Target, a DUF4440 domain-containing protein from Niabella: MLLSMSVLAGQAQRGDVQQIQALMTQQVTAWNQGNLAAFMGTYWNSDSLLFVGKNGVTYGWQSTLDNYRKNYPTKDEMGQLKFTLLKIQALGTGFYNVVGKWQLTRKMGDLQGHFTLVLKKISGSWKIIQDHSS

Starting design, a 94-residue minibinder: SLEELNEKIEPVTKEYAEKFKELYKNGPTEEQAEELIKEVAEKLKEIKDEEPEDPDIVSYSVMMNFSSALGGDSKEYFEELMEFIEGAMEVVDQ

Predicted complex (target, then binder):
Amino acid sequence: MLLSMSVLAGQAQRGDVQQIQALMTQQVTAWNQGNLAAFMGTYWNSDSLLFVGKNGVTYGWQSTLDNYRKNYPTKDEMGQLKFTLLKIQALGTGFYNVVGKWQLTRKMGDLQGHFTLVLKKISGSWKIIQDHSS
Amino acid sequence: SLEELNEKIEPVTKEYAEKFKELYKNGPTEEQAEELIKEVAEKLKEIKDEEPEDPDIVSYSVMMNFSSALGGDSKEYFEELMEFIEGAMEVVDQ
């Protein structure tokens, strides 16, 4: 009874950190299903989205999606994604910084790197507004 | 280290992902959910005590490893899984 009340109360009072943890898990789940549309849903759908990658800066949600499609055209190339979060830090009301490691397990060879994300709460949902991945 | 934490968490989450799925396919009673939460929390607490890390990082590591162990089923049970992990981590952090 106490744990059931605590679980229900926890869902009703889920904080920003828990929502951000869930967002990051949802993004990985979408990638591992080969669903780039759902994966991109975690990003701010705006021309002002900023993605900093190995080869430079991409401006905008659509250009970012186009680059993912170009660089990972098949499920084999997408592989299996895992995140290891290293820091979840509030930057003020409605803003978070998240630092982590990404790992892709793939038949043609594993890839890995790190990311720093700026997240903003937009219309009740957390969205990635800036992603620096290397 | 966080790497050692994740290595220790992985087998626990694999075991309890199967138990979670079996229990939750038909809607558990409160007592059934509480029992499973306490079981997994006990094992996770041992790991946390051996590999101390930031609680928010530990809870995400548990969440990520559970989601990975469930694979495609993680989408179907997403809210139930989040509630389950939150419950377990509340026990761990006591």

The site spanned a target helix (V17 to Q33), the strand beside it (L81 to I88) and R14 in a nearby loop. At the start, the binder's third helix lay against both helix and strand, while its fourth met the target helix and R14. All structures and outcomes here came from computational prediction rather than measurement, and real binding may differ. Every swap was made in the binder.

## Round 1: M64Q

With M64Q present, the binder's predicted hold on the target tightened. In the third helix, M64 had rested on target V28. Q64 instead lay against target F83 and hydrogen-bonded to its backbone, suggesting that an amide suited the exposed edge of the strand. Binder M82 also gained contact with target A22. The swap was kept.

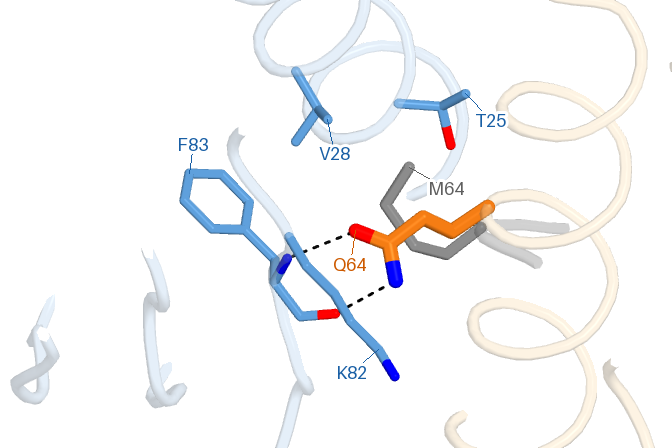
M64Q near target T25, V28, K82 and F83, with the old side chain gray, the new one orange and target residues blue. Only one of the repeated predictions is pictured each time, with dashes for its possible hydrogen bonds; the text follows the consensus of the predictions, so the two can differ.

## Round 2: N6S+S67E+E86D

When N6S+S67E+E86D went ahead, the best design so far remained the better predicted binder. Position 6 stayed marginal, and D86 preserved the salt bridge to target R14. E67 still hydrogen-bonded to target T29 but also pressed against T25 and T29, possibly a cramped place for a charge. The swaps were dropped.

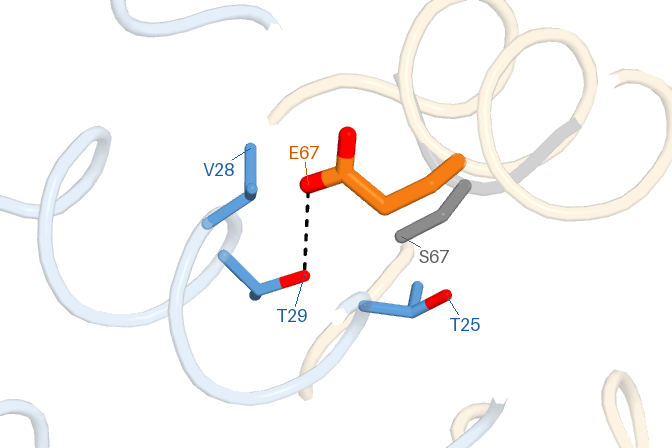
S67E beside target T25, V28 and T29.

## Round 3: M63D

Once M63D was made, the binder was expected to grip far more loosely than the best design so far. M63, in the third helix, had lain across target Q21 and T25, and the variant could not be placed reliably. A short, charged side chain probably could not cover that surface as methionine had, and M63 stayed.

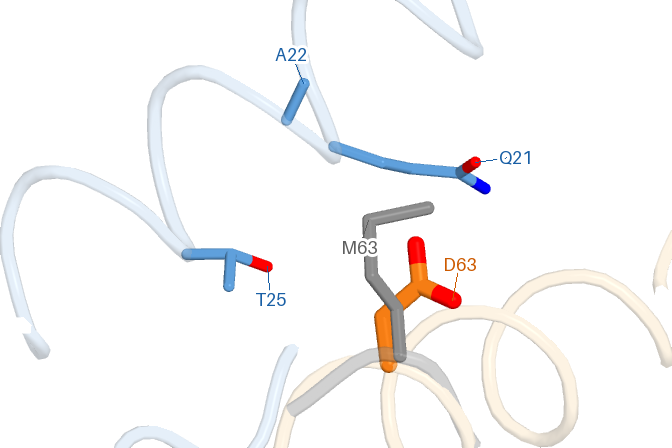
M63D laid onto the earlier design's pose, with target Q21, A22 and T25.

## Round 4: S59K+Y60H

The S59K+Y60H variant showed far poorer predicted binding and was discarded. S59 had only grazed target Q21, whereas Y60 had bridged the target's helix (Q21, M24) and strand (F83, L85). No dependable pose emerged. The smaller, more polar histidine may have suited this largely hydrophobic patch badly, though the lysine could also have contributed.

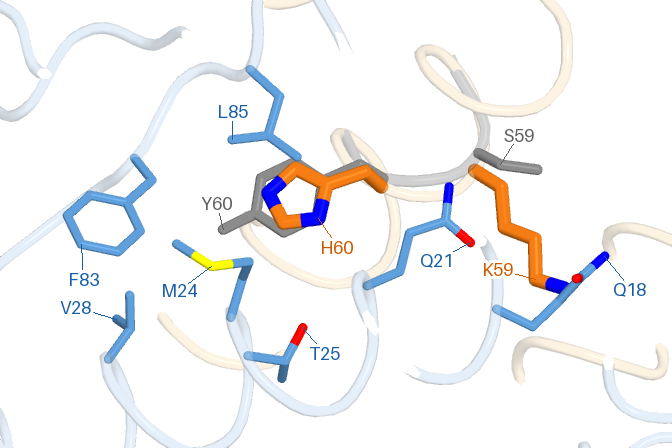
S59K+Y60H among target Q21, M24, F83 and L85.

## Round 5: G72D

The binder with G72D was predicted to be a hit comparable to the best design so far. Glycine and aspartate alike only brushed target Q33 from a binder loop, which probably left the new charge in solvent. The swap was not adopted.

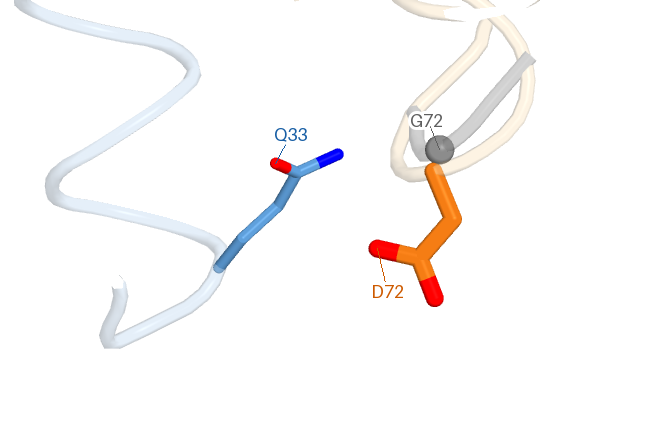
G72D next to target Q33.

## Round 6: Q64R+S67G+E90A

With Q64R+S67G+E90A present, the modelled hold loosened greatly, and the set was dropped. Q64 and S67 had hydrogen-bonded to target F83 and T29, while E90 had hardly reached target M1. The variant's placement was uncertain. Replacing both hydrogen-bonding residues was a plausible cause, and glycine can also destabilize a helix.

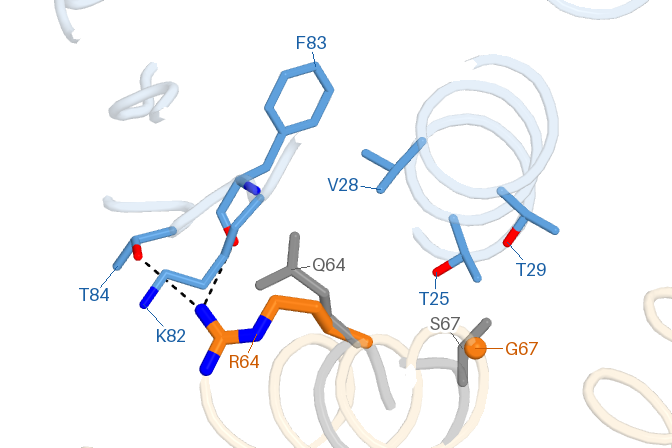
Q64R+S67G near target V28, T29, K82 and F83.

## Round 7: N6D+Q64I+S74T

When N6D+Q64I+S74T went ahead, the best design so far stayed the better predicted binder by a wide margin and was retained. From marginal positions, D6 gained a salt bridge to target K82 and T74 settled on target T29. I64 met target T25 and V28 but gave up the backbone bond to F83, a loss that may have outweighed those gains.

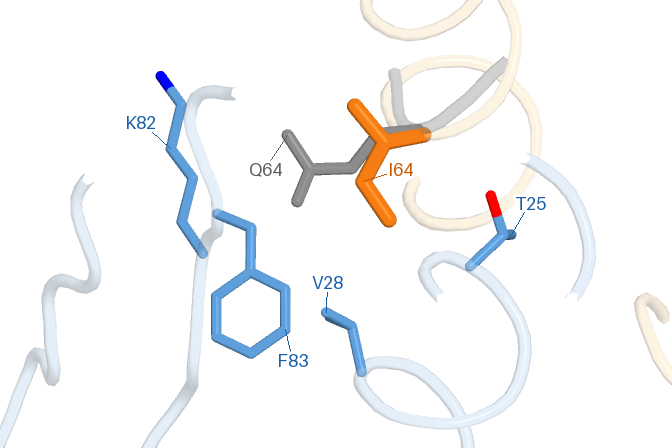
Q64I with target T25, V28, K82 and F83.

## Round 8: G72Y+E90K

Once G72Y+E90K was made, the computed grip was looser than that of the best design so far. Unlike glycine, Y72 spread over target V28, T29 and N32 and made a backbone hydrogen bond with Q33. K90 lost only a faint contact with target M1. The contacts did not explain the decline, and neither swap was kept.

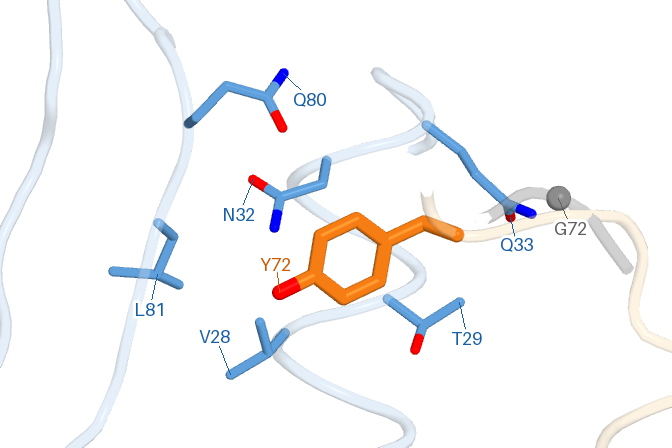
G72Y alongside target V28, T29, N32 and Q33.

## Round 9: F78L+E79Q

The F78L+E79Q variant showed poorer predicted binding and was set aside. In the fourth helix, the smaller L78 still reached target Q26 but no longer A22. Neutral Q79 lost the salt bridge to target R14, and binder E86 lost its own as well. Reduced packing, lost charge pairing or both could have been responsible.

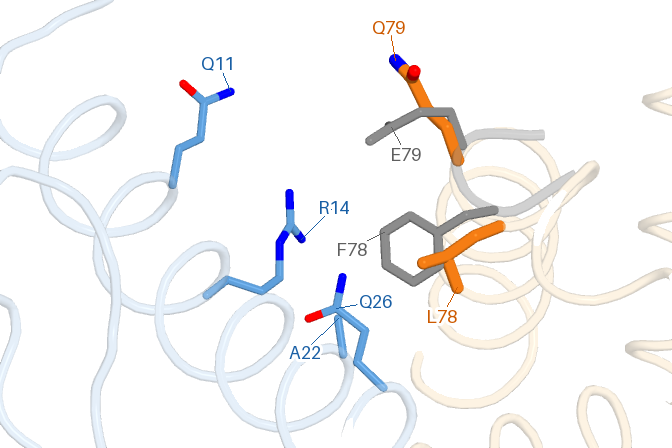
F78L+E79Q near target Q11, R14, A22 and Q26.

## Round 10: S68L+K75M

The binder with S68L+K75M was a stronger predicted hit than the best design so far. Neither original residue had touched the target consistently. Now L68 leaned on target K82, and M75 on target T29 and Q33. Nonpolar side chains can cover the carbon portions of polar residues, which may have extended the interface. Both swaps were carried forward, their separate contributions unknown.

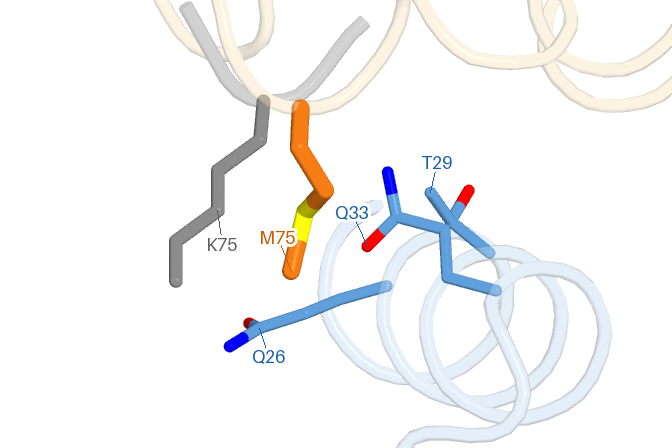
K75M beside target Q26, T29 and Q33.

## Round 11: D56E+Y60L+M63E

With D56E+Y60L+M63E present, the predicted hold loosened sharply, and the swaps were rejected. All three original residues had contacted target Q21, with D56 also resting on target V17. No trustworthy pose was found. Losing the ring at 60 and putting an acid at 63 were both plausible causes, echoing rounds 4 and 3.

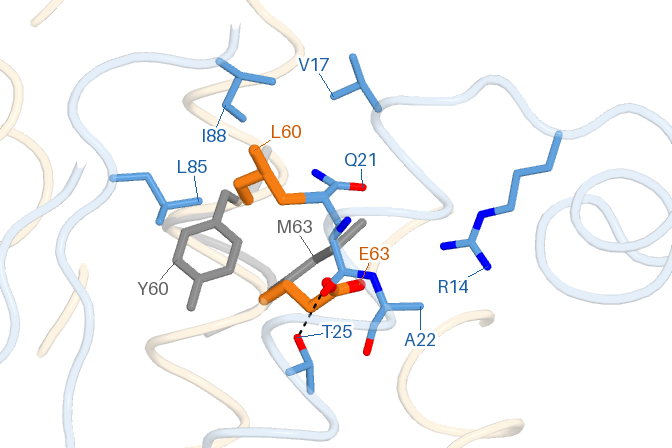
Y60L+M63E among target V17, Q21, T25 and L85.

## Round 12: D56E+Y60H

When D56E+Y60H went ahead, the best design so far remained much the better modelled binder. E56 preserved the contacts with target V17 and Q21, but H60 kept only target Q21 and L85, losing M24 and F83. Binder I57 also left target K87 and I88, and binder F78 left target T25. Histidine seemed the likelier cause, although it was not tested alone. Both swaps were dropped.

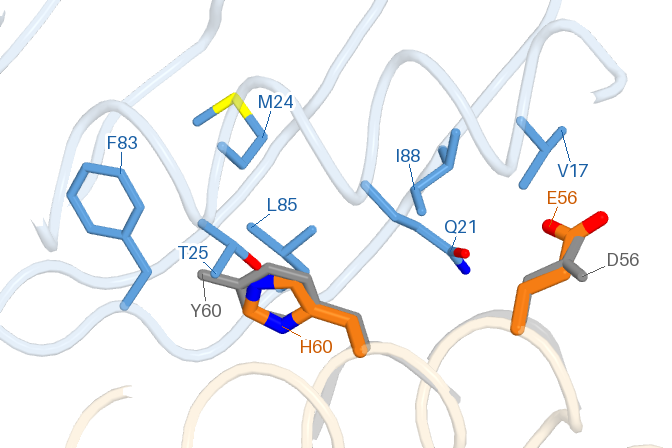
D56E+Y60H with target V17, Q21, M24, F83 and L85.

## Round 13: P55D+F78M+E79P

Once P55D+F78M+E79P was made, the binder was expected to grip more loosely than the best design so far. Position 55 stayed off the target. M78 retained target T25 but lost A22 and Q26, while P79 gave up the salt bridge to target R14 and may have strained its helix. Binder I57 and M75 also shed contacts, which a new hydrogen bond from S74 to target T29 apparently did not offset. None of the swaps was kept.

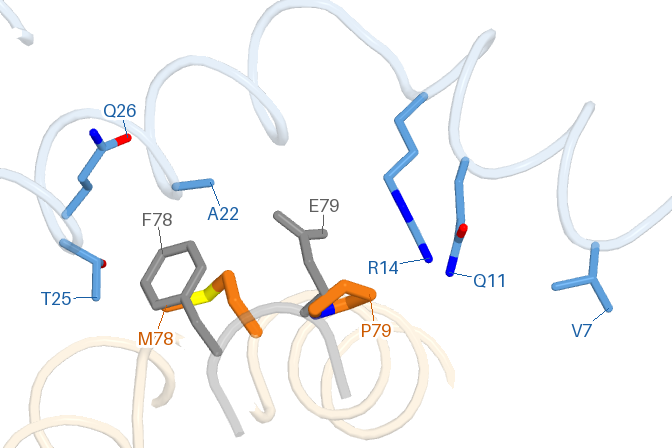
F78M+E79P near target R14, A22, T25 and Q26.

## Round 14: S59G+Y60F+E86A

The S59G+Y60F+E86A variant showed better predicted binding and became the best design so far. F60 kept tyrosine's partners, suggesting that the hydroxyl was dispensable. G59 still only skimmed target Q21, and A86 touched target R14 without the former salt bridge. The binder shifted, bringing M63 onto target A22 in place of binder F78 and taking L68 off target K82. No single swap could be credited.

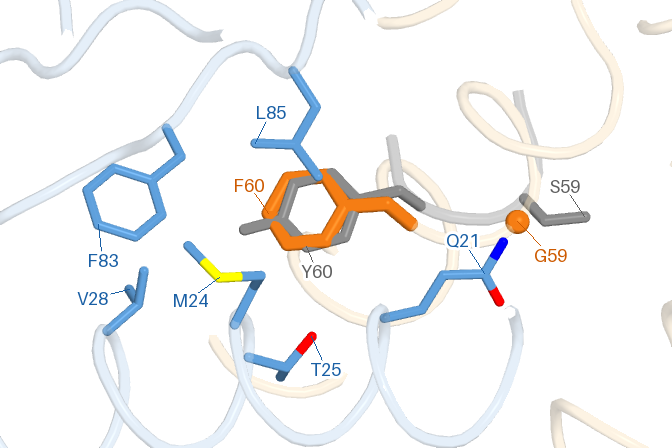
S59G+Y60F among target Q21, M24, F83 and L85.

## Round 15: Q64F+L68E+S74F

The binder with Q64F+L68E+S74F was a far weaker predicted hit than the best design so far and was discarded. F64 lay on target V28 and K82 without the backbone bond to F83, E68 stayed peripheral, and F74 reached target T25. The binder moved, gaining contacts at target Q18 and A22 but losing others at T25 and T29, including the hydrogen bond from binder S67. The missing amide and added bulk may both have hurt.

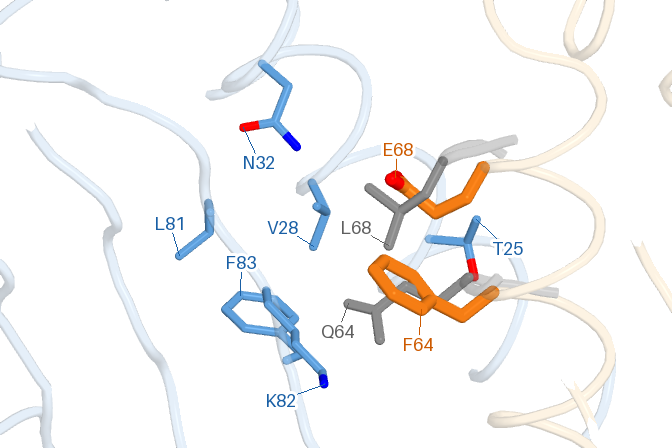
Q64F+L68E beside target V28, N32, K82 and F83.

## Round 16: M63D+E76K

With M63D+E76K present, the predicted hold loosened greatly, and the pair was dropped. M63 had covered target Q21, A22 and T25, whereas E76 had made no lasting contact. The variant had no reliable placement. Given round 3, M63D was probably enough to explain the loss.

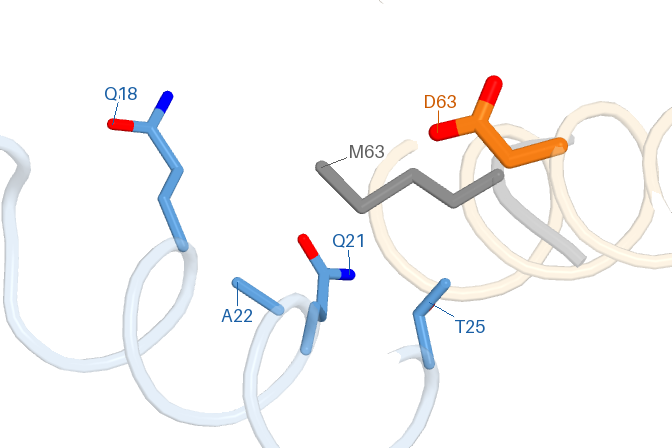
M63D near target Q18, Q21, A22 and T25.

## The resulting design

The best design overall came from round 14. It carried M64Q, S68L+K75M and S59G+Y60F+E86A, and was predicted to bind far better than the start, with a confidently modelled interface.

Its sequence: SLEELNEKIEPVTKEYAEKFKELYKNGPTEEQAEELIKEVAEKLKEIKDEEPEDPDIVGFSVMQNFSLALGGDSMEYFEELMEFIAGAMEVVDQ

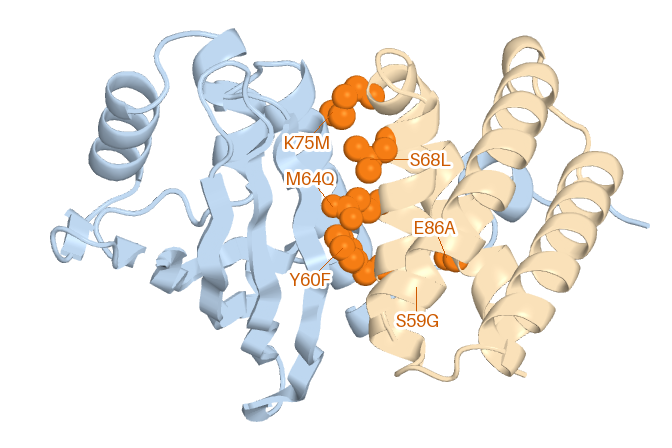
The whole final complex, with the target pale blue, the binder pale orange and side chains that differ from the start as orange spheres.

The predictions favored a third helix that engaged the target's helix and strand together. That meant phenylalanine or tyrosine at binder position 60 over target M24, F83 and L85, methionine at 63 against target Q21, A22 and T25, and glutamine at 64 bonding to the target's F83 backbone. Around them, binder I57 covered target L85 to I88, while binder D56 and S67 hydrogen-bonded to target Q21 and T29.

In the binder's fourth helix, the favored design laid nonpolar M75, F78 and M82 along the target helix and paired acidic E79 and E83 with target R14. An acid at binder position 86 was not required.

The clearest thing to avoid was an acid at binder position 63. On the evidence of combined swaps, the predictions also disfavored histidine or leucine at 60, replacing the amide at 64, and changing F78 and E79 together. Extra contacts at the rim did not reliably improve predicted binding.